Researcher: The target is a maleylpyruvate isomerase family mycothiol-dependent enzyme from an unclassified Cryobacterium, possibly a single domain: MDFLTELHSLTGHFEADIRSTDLSKSTAALRWSGLDLVAHLGEVHRWAAEVVRTGHRAGRENVPQLDGDPTEWYSRSRGELLDLLDRTDPAKPVWTHQRSQRTARYWHRRQTHETLVHLWDLRSVTDASAAAPAEASPALWVDTVDELFEVFATKRAEQEGVSLPAPLRIIATDHRRTWTIHPDFSCEPVAVGRRGAAVTGTAGDLALFAWGRLAPASDRLRVDGDASVVDVFRRARIRP

The starting binder is a nanobody of 112 residues: EVQLVESGGGLVQAGGSLRLSCVASGISLLNRRQAWYRQPPGNERDWVATIIQELAYYADSVKGRFTVSRDNAKNTLYLQMNSLEPEDTATYYCWDFSRRIWGQGTLVTVSS

A model of the two together, with the target as the first chain:
């Protein structure tokens, strides 16, 4: 999957959508203002660029913050990130959240999924029932779920002292992927066992669910088995 | 150990003023971004104001009446609320974006 090409596309759509969004209104899931969302994503882009440029972990307070017009500032943030990533060897050693992937290529993937989920957040300002952005293929949405469990979930679950009461299966209808999430939030990318609960939906809706954007009660999801497992999963502080 | 504690709320007549404080402990507010949100009775939490470095941004409903500021030496975020209206009645929360934490809230009631 060419994450850098996806990042160019998704940041372009985010930028365009800013112009048609009332930034004083709140995102549906995070309940942040659109302004706070734009400030956040632009900050994250600049922070990622600083980490890739220096190779070292950076503080968010050390990157330029929103100043003046939000659209123009985001456009500059996007441009700085994309220009840097386009010119940087993907194999360059850099700090990342993932010890097994300590190269610039990691940031292509990380920034792609950061942008994709926040593209939904931005659209949710206008429509709380917004569909998963169709700009992303089912395969890209599958990787959005994969990233959560590969990079963040187990470490955060350990830090927070949380576990599932039983396994959770996540079953895509528009892709062959199934995930089995164990009580410690470790993940197998196949169906294992039948205990606990299952959540079925499109890859996009499953990614929104996994990232805490789409509620289990939504008619876009089918929940089978022990619903308390799904409730614990939803409330777990496993997301960056 | 990380805590945000709001204070300064109360009952006030329409047209009156209040100053809310949010004292941080266990975290420095010298990071770049904090906000005030409010939750009117029976409603969802709404954005009020965000401070980024020395710049402030406001919801349209409060522009010209509210001022957000930060005292770095006291590790305190402020919201000066002037020309209060009954529609400003809400529980006011401070929010820190870096730690994604809320304060406990302080109630403001504006009587007509």
């Amino acid at each position: 999957m060419d994450f850098l090409t996806e990042l160019h596309s998704l940041t372009g759509h985010f930028e365009a959508d800013i112009r048609s969004t009332d930034l004083s209104k709140s995102t549906a899931a995070l309940r942040w203002s659109g302004l706070d969302l734009v400030a956040h994503l632009g900050e994250v882009h600049r922070w990622a660029a600083e980490v890739v440029r220096t190779g070292h972990r950076a503080g968010r307070e050390n990157v330029p913050q929103l100043d003046g017009d939000p659209t123009e500032w985001y456009s500059r943030s996007r441009g700085e990130l994309l220009d840097l990533l386009d010119r940087t060897d993907p194999a360059k050693p850099v700090w990342t959240h993932q010890r097994s992937q300590r190269t610039a290529r990691y940031w292509h993937r990380r920034q792609t999924h950061e942008t994709l989920v926040h593209l939904w957040d931005l659209r949710s300002v206008t429509d709380a029932s917004a569909a998963a952005p169709a700009e992303a293929s089912p395969a890209l949405w599958v990787d959005t779920v994969d990233e959560l469990f590969e990079v963040f979930a187990t470490k955060r679950a350990e830090q927070e002292g949380v576990s599932l009461p039983a396994p959770l299966r996540i079953i895509a209808t528009d892709h062959r992927r199934t995930w089995t999430i164990h009580p410690d939030f470790s993940c197998e990318p196949v169906a294992v066992g039948r205990r606990g609960a299952a959540v079925t939906g499109t890859a996009g809706d499953l990614a929104l669910f996994a990232w805490g954007r789409l509620a289990p009660a939504s008619d876009r999801l089918r929940v089978d088995g022990d619903a308390s497992v799904v409730d614990v999963f939803r409330r777990a502080r496993i997301r960056p | 150990e990380v805590q945000l504690v709001e204070s300064g709320g109360g009952l006030v007549q329409a047209g009156g003023s209040l100053r809310l404080s949010c004292v941080a402990s266990g975290i420095s507010l010298l990071n770049r971004r904090q906000a005030w949100y409010r939750q009117p009775p029976g409603n969802e939490r709404d954005w009020v104001a965000t401070i980024i470095q020395e710049l402030a941004y406001y919801a349209d409903s409060v522009k010209g009446r509210f001022t957000v500021s930060r005292d770095n030496a006291k590790n305190t975020l402020y919201l000066q609320m002037n020309s209060l209206e009954p529609e400003d009645t809400a529980t006011y929360y401070c929010w820190d974006f870096s730690r994604r934490i809320w304060g406990q809230g302080t109630l403001v009631t504006v009587s007509s």

How does it sit?

Modeller: Every structure and outcome here is a computed prediction, with nothing measured. Numbering is sequential along each chain. The binder's R33, in CDR1, forms a salt bridge with the target's E43, while its Y37, T50 and F97 gather around the target's D36 in the same helical region. CDR2 lies against target loop residues Q65, L66 and D67. The framework also participates, with W47 resting on the target's S24, S33 and L35.

Researcher: The first trial is R32H/L55R. What happens?

Modeller: Binder R32 touches the target's E61 and hydrogen-bonds to its backbone, while L55 rests on the target's D67. The pair is predicted to be neutral, so the starting design remains the parent. R55 gains a salt bridge with D67 and a hydrogen bond to the target's L66 backbone, but H32 loses the E61 bond. Gains and losses may cancel.

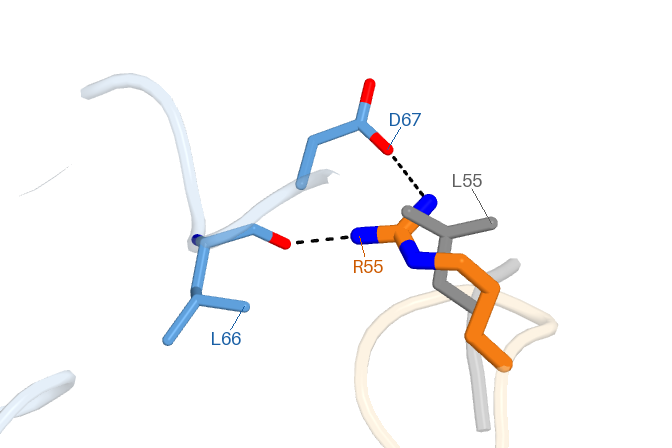
L55R beside target L66 and D67, with the old side chain gray, the new one orange and target residues blue. The close-ups each come from a single predicted structure, whose polar contacts are dashed; the discussion ignores those that don't recur across predictions.

Researcher: What about R33G?

Modeller: Besides pairing with E43, binder R33 touches the target's A39 and H40 and bonds to the D36 backbone. The swap ranks far worse and is dropped. No reliable pose emerges, probably because glycine removes both the charge and the reach that suit this acidic patch.

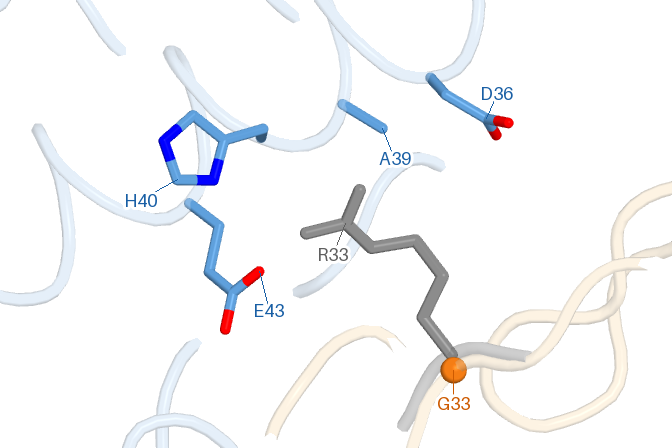
R33G laid onto the parent's pose, with target D36, A39, H40 and E43.

Researcher: And L55V/S98L?

Modeller: Binder L55 touches the target's D67, while S98 in CDR3 has no consistent partner. Together they are predicted to improve binding greatly, and this becomes the parent. V55 makes no lasting contact here, but L98 lies against the target's R60 and E61, and binder R33 gains a salt bridge with D36. Leucine plausibly covers the hydrocarbon parts of R60 and E61, though neither swap is tested alone.

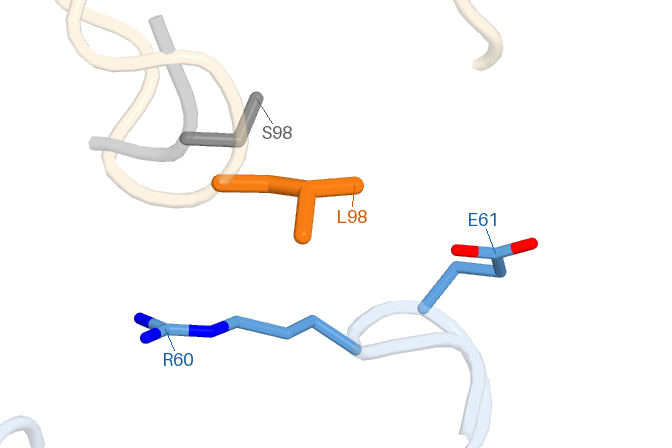
S98L with target R60 and E61.

Researcher: How does R32K/I52Y fare?

Modeller: Binder R32 rests on the target's E61, and I52 on the target's Q65 and L66. The combination is predicted to be very damaging, and the parent stays. Without a dependable pose the cause is uncertain. Lysine keeps the charge, so I suspect the bulky tyrosine crowds the target loop.

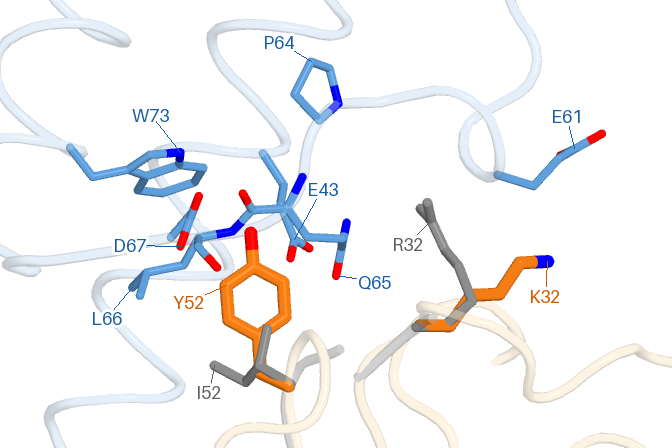
R32K/I52Y laid onto the parent's pose, with target residues including E61, Q65 and L66.

Researcher: What does Q53N do?

Modeller: Binder Q53 leans on the target's Q65. Shortening it is predicted to be tolerated, without displacing the parent. N53 only grazes the target's Q65 and L66, suggesting that glutamine's extra reach matters little.

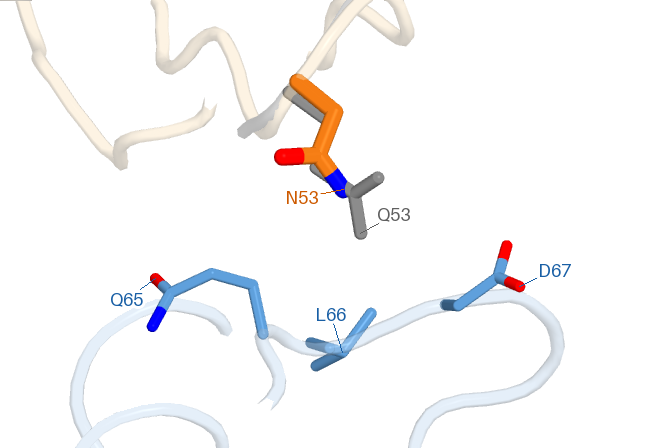
Q53N with target Q65, L66 and D67.

Researcher: What about R32Y/R33S/I52L?

Modeller: Binder R32 touches the target's E61, R33 pairs with its D36 and E43, and I52 meets its Q65 and L66. This trial ranks far worse and is set aside. It has no convincing placement. Losing the R33 salt bridges is the likeliest cause, given R33G, although the other swaps may contribute.

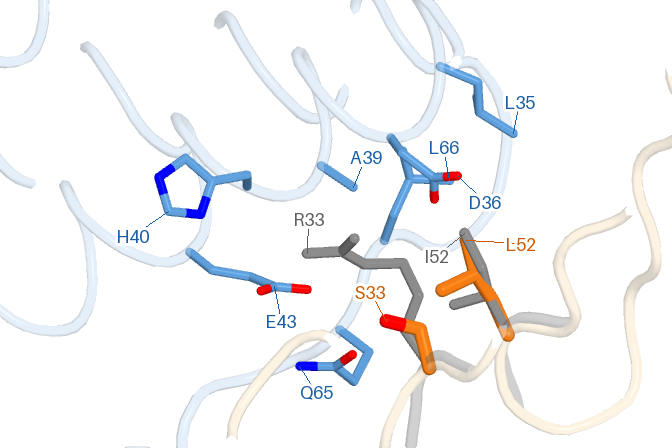
R33S/I52L laid onto the parent's pose, with target residues including D36, E43, Q65 and L66.

Researcher: And E54S/R100A?

Modeller: Binder E54 has no regular contact, while R100 rests on the target's W32 and bonds to its P240 backbone. The pair is predicted to be beneficial and is carried forward. Neither new residue engages the target steadily, so contacts don't explain the gain. Removing a negative charge from CDR2, which faces the target's D67, might help.

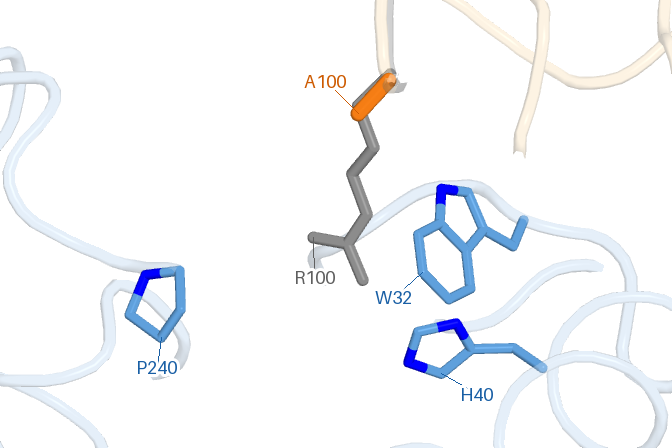
R100A with target W32, H40 and P240.

Researcher: What comes of Y57P/F97Y?

Modeller: Binder Y57 covers the target's L35, and F97 sits against the target's W32 and D36. These swaps are predicted to destabilize the complex severely and are not kept. The pose becomes uncertain. Proline could distort the CDR2 backbone, or tyrosine's added hydroxyl could fit poorly near D36.

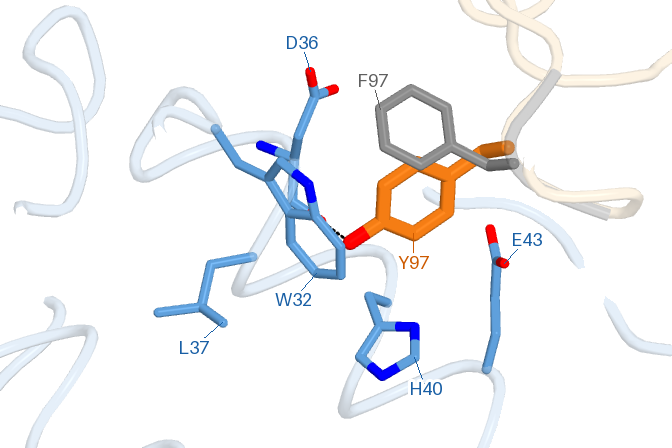
F97Y with target residues including W32 and D36.

Researcher: And A56T by itself?

Modeller: Binder A56 has no stable contact with the target. The swap ranks far worse, so alanine stays. T56 has none either, leaving the result unexplained by contacts. A branched side chain may disturb how CDR2 folds.

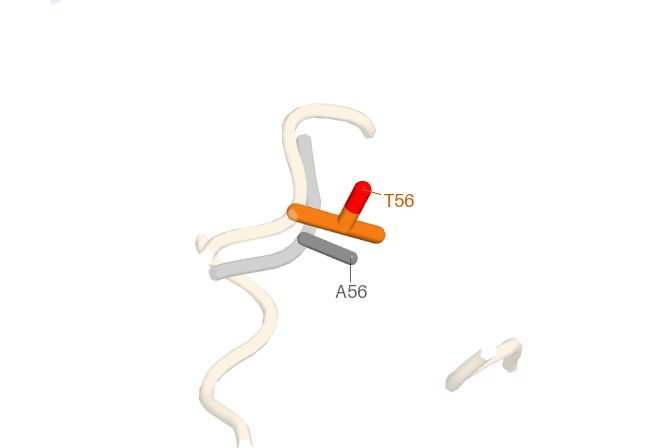
A56T, with no target residue close enough to draw.

Researcher: What about T50Q/Y57P/F97Y?

Modeller: Binder T50 touches and hydrogen-bonds to the target's D36, while Y57 and F97 meet the target's L35, W32 and D36 as before. The trial is predicted to impair binding greatly and is discarded. Again there is no trustworthy pose. T50Q does not rescue the earlier pair, and its own effect can't be separated.

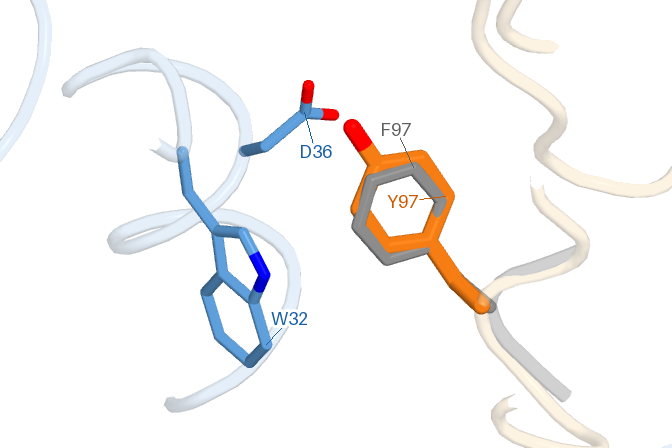
F97Y laid onto the parent's pose, with target W32 and D36.

Researcher: How does Q34V compare with the parent?

Modeller: Binder Q34 makes no sustained target contact. Valine is predicted to be advantageous, giving a new parent. V34 has no target partner either, and binder Y37 loses its contact with the target's W32, so the interface offers no clear explanation. Valine favors extended backbones and might steady the neighboring R33.

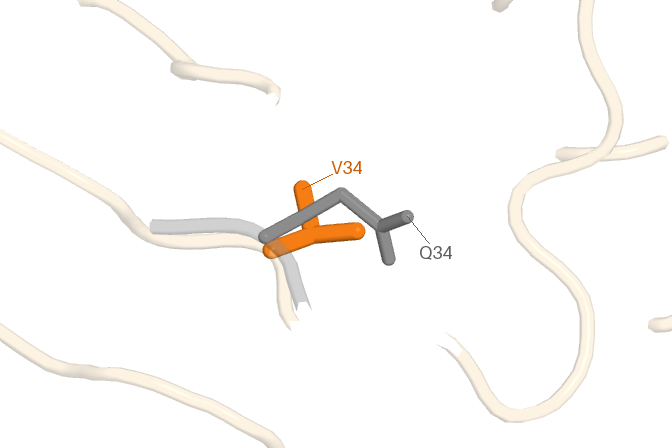
Q34V, with no target residue near enough to show.

Researcher: And I52V/Q53N/Y57A?

Modeller: Binder I52 now only brushes the target's L35, Q65 and L66, while Q53 touches Q65 and Y57 touches L35. The trio ranks better and becomes the parent. V52 settles against L66, N53 bonds to the L66 backbone and touches the target's D67, and A57 retains L35. Binder S54 also gains a hydrogen bond to D67. Smaller side chains may let CDR2 fit more closely. Since Q53N alone is predicted to be neutral in an earlier parent, any benefit from it probably depends on its neighbors.

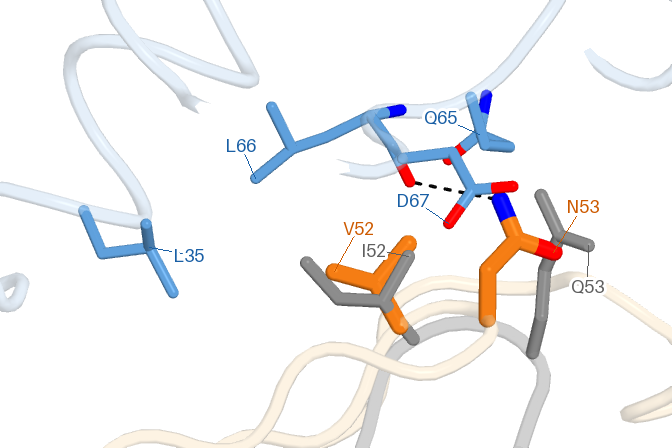
I52V/Q53N with target L35, Q65, L66 and D67.

Researcher: What does R33V do?

Modeller: Binder R33 lies against the target's D36 and A39, with salt bridges to D36 and E43. Valine is predicted to be highly damaging, so arginine remains. No clear pose results. As with glycine and serine, a short uncharged residue presumably cannot satisfy those carboxylates.

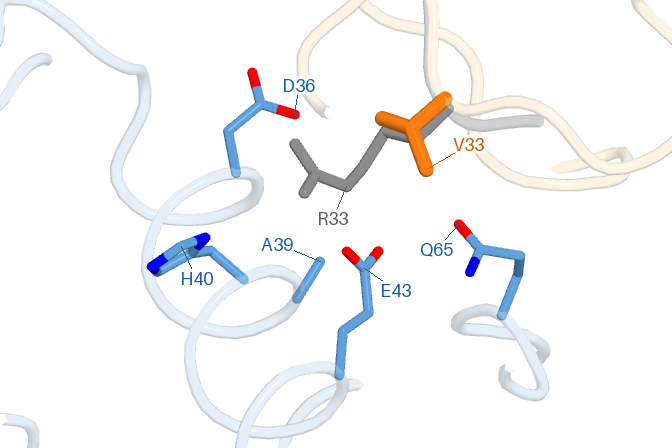
R33V laid onto the parent's pose, with target residues including D36, A39 and E43.

Researcher: What about R32V/N53L?

Modeller: Binder R32 just skims the target's E61 and Q65, while N53 bonds to its L66 backbone and touches its D67. This ranks about the same, leaving the parent in place. V32 stays peripheral, and L53 lies against Q65 and D67. That packing may offset the lost hydrogen bond.

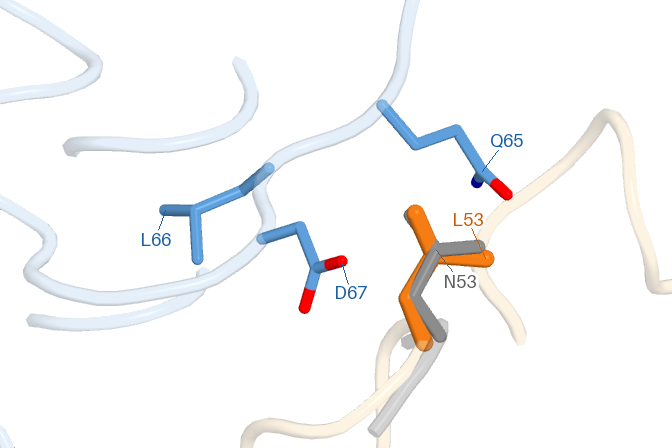
N53L with target Q65, L66 and D67.

Researcher: And A57V?

Modeller: Binder A57 touches the target's L35. The swap is predicted to be neutral and is not adopted. V57 keeps the same contact, so the extra bulk apparently adds little.

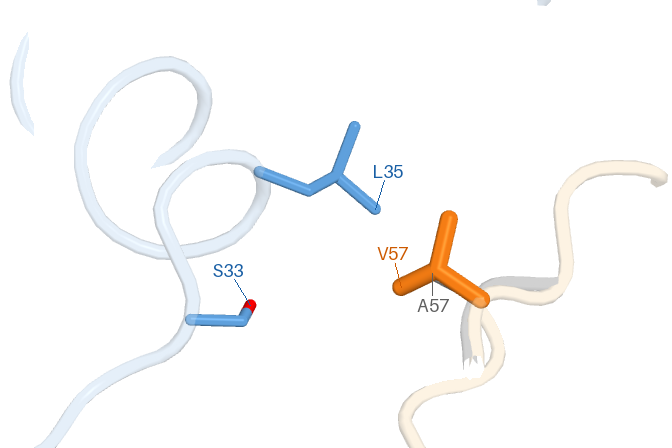
A57V with target S33 and L35.

Researcher: Which design is best overall?

Modeller: The one carrying Q34V/I52V/Q53N/E54S/L55V/Y57A/S98L/R100A, which ranks far better than the start and has a confidently predicted interface: EVQLVESGGGLVQAGGSLRLSCVASGISLLNRRVAWYRQPPGNERDWVATIVNSVAAYADSVKGRFTVSRDNAKNTLYLQMNSLEPEDTATYYCWDFLRAIWGQGTLVTVSS

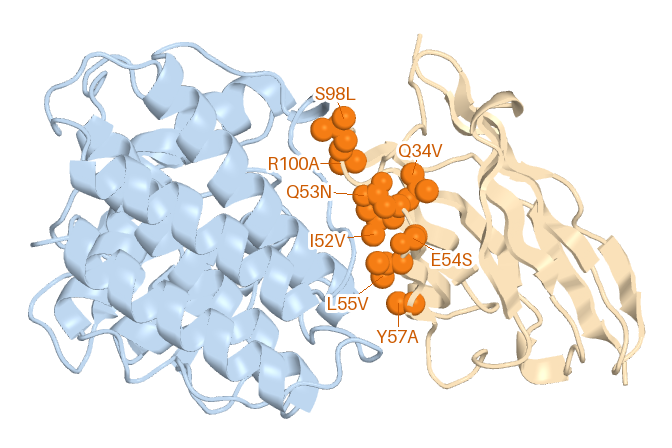
The final complex, with the target pale blue, the binder pale orange and side chains that differ from the start as orange spheres.

Researcher: What does this target want from a binder?

Modeller: Most clearly, the predictions favor arginine at binder position 33, pairing with the target's D36 and E43. Around it, the best design keeps T50's hydrogen bond to D36, F97's ring against the target's W32 and D36, and a hydrophobic L98 on the target's R60 and E61, though none of these is tested alone. Framework residues Y37, R45 and D46 engage the target's R31, and W47 covers its S24 and S33, but they are never varied.

In CDR2, the predictions favor compact side chains. Nonpolar V52 meets the target's L66, V55 and A57 meet its L35, and polar N53 and S54 bond to its L66 and D67. Binder positions 32 and 53 seem to allow some variety, and 57 accepts valine. Away from direct contact, valine is preferred to glutamine at 34, and alanine to threonine at 56.

The predictions argue against short uncharged residues at 33 and against A56T. They also disfavor R32K/I52Y and Y57P/F97Y, where the responsible swap remains uncertain.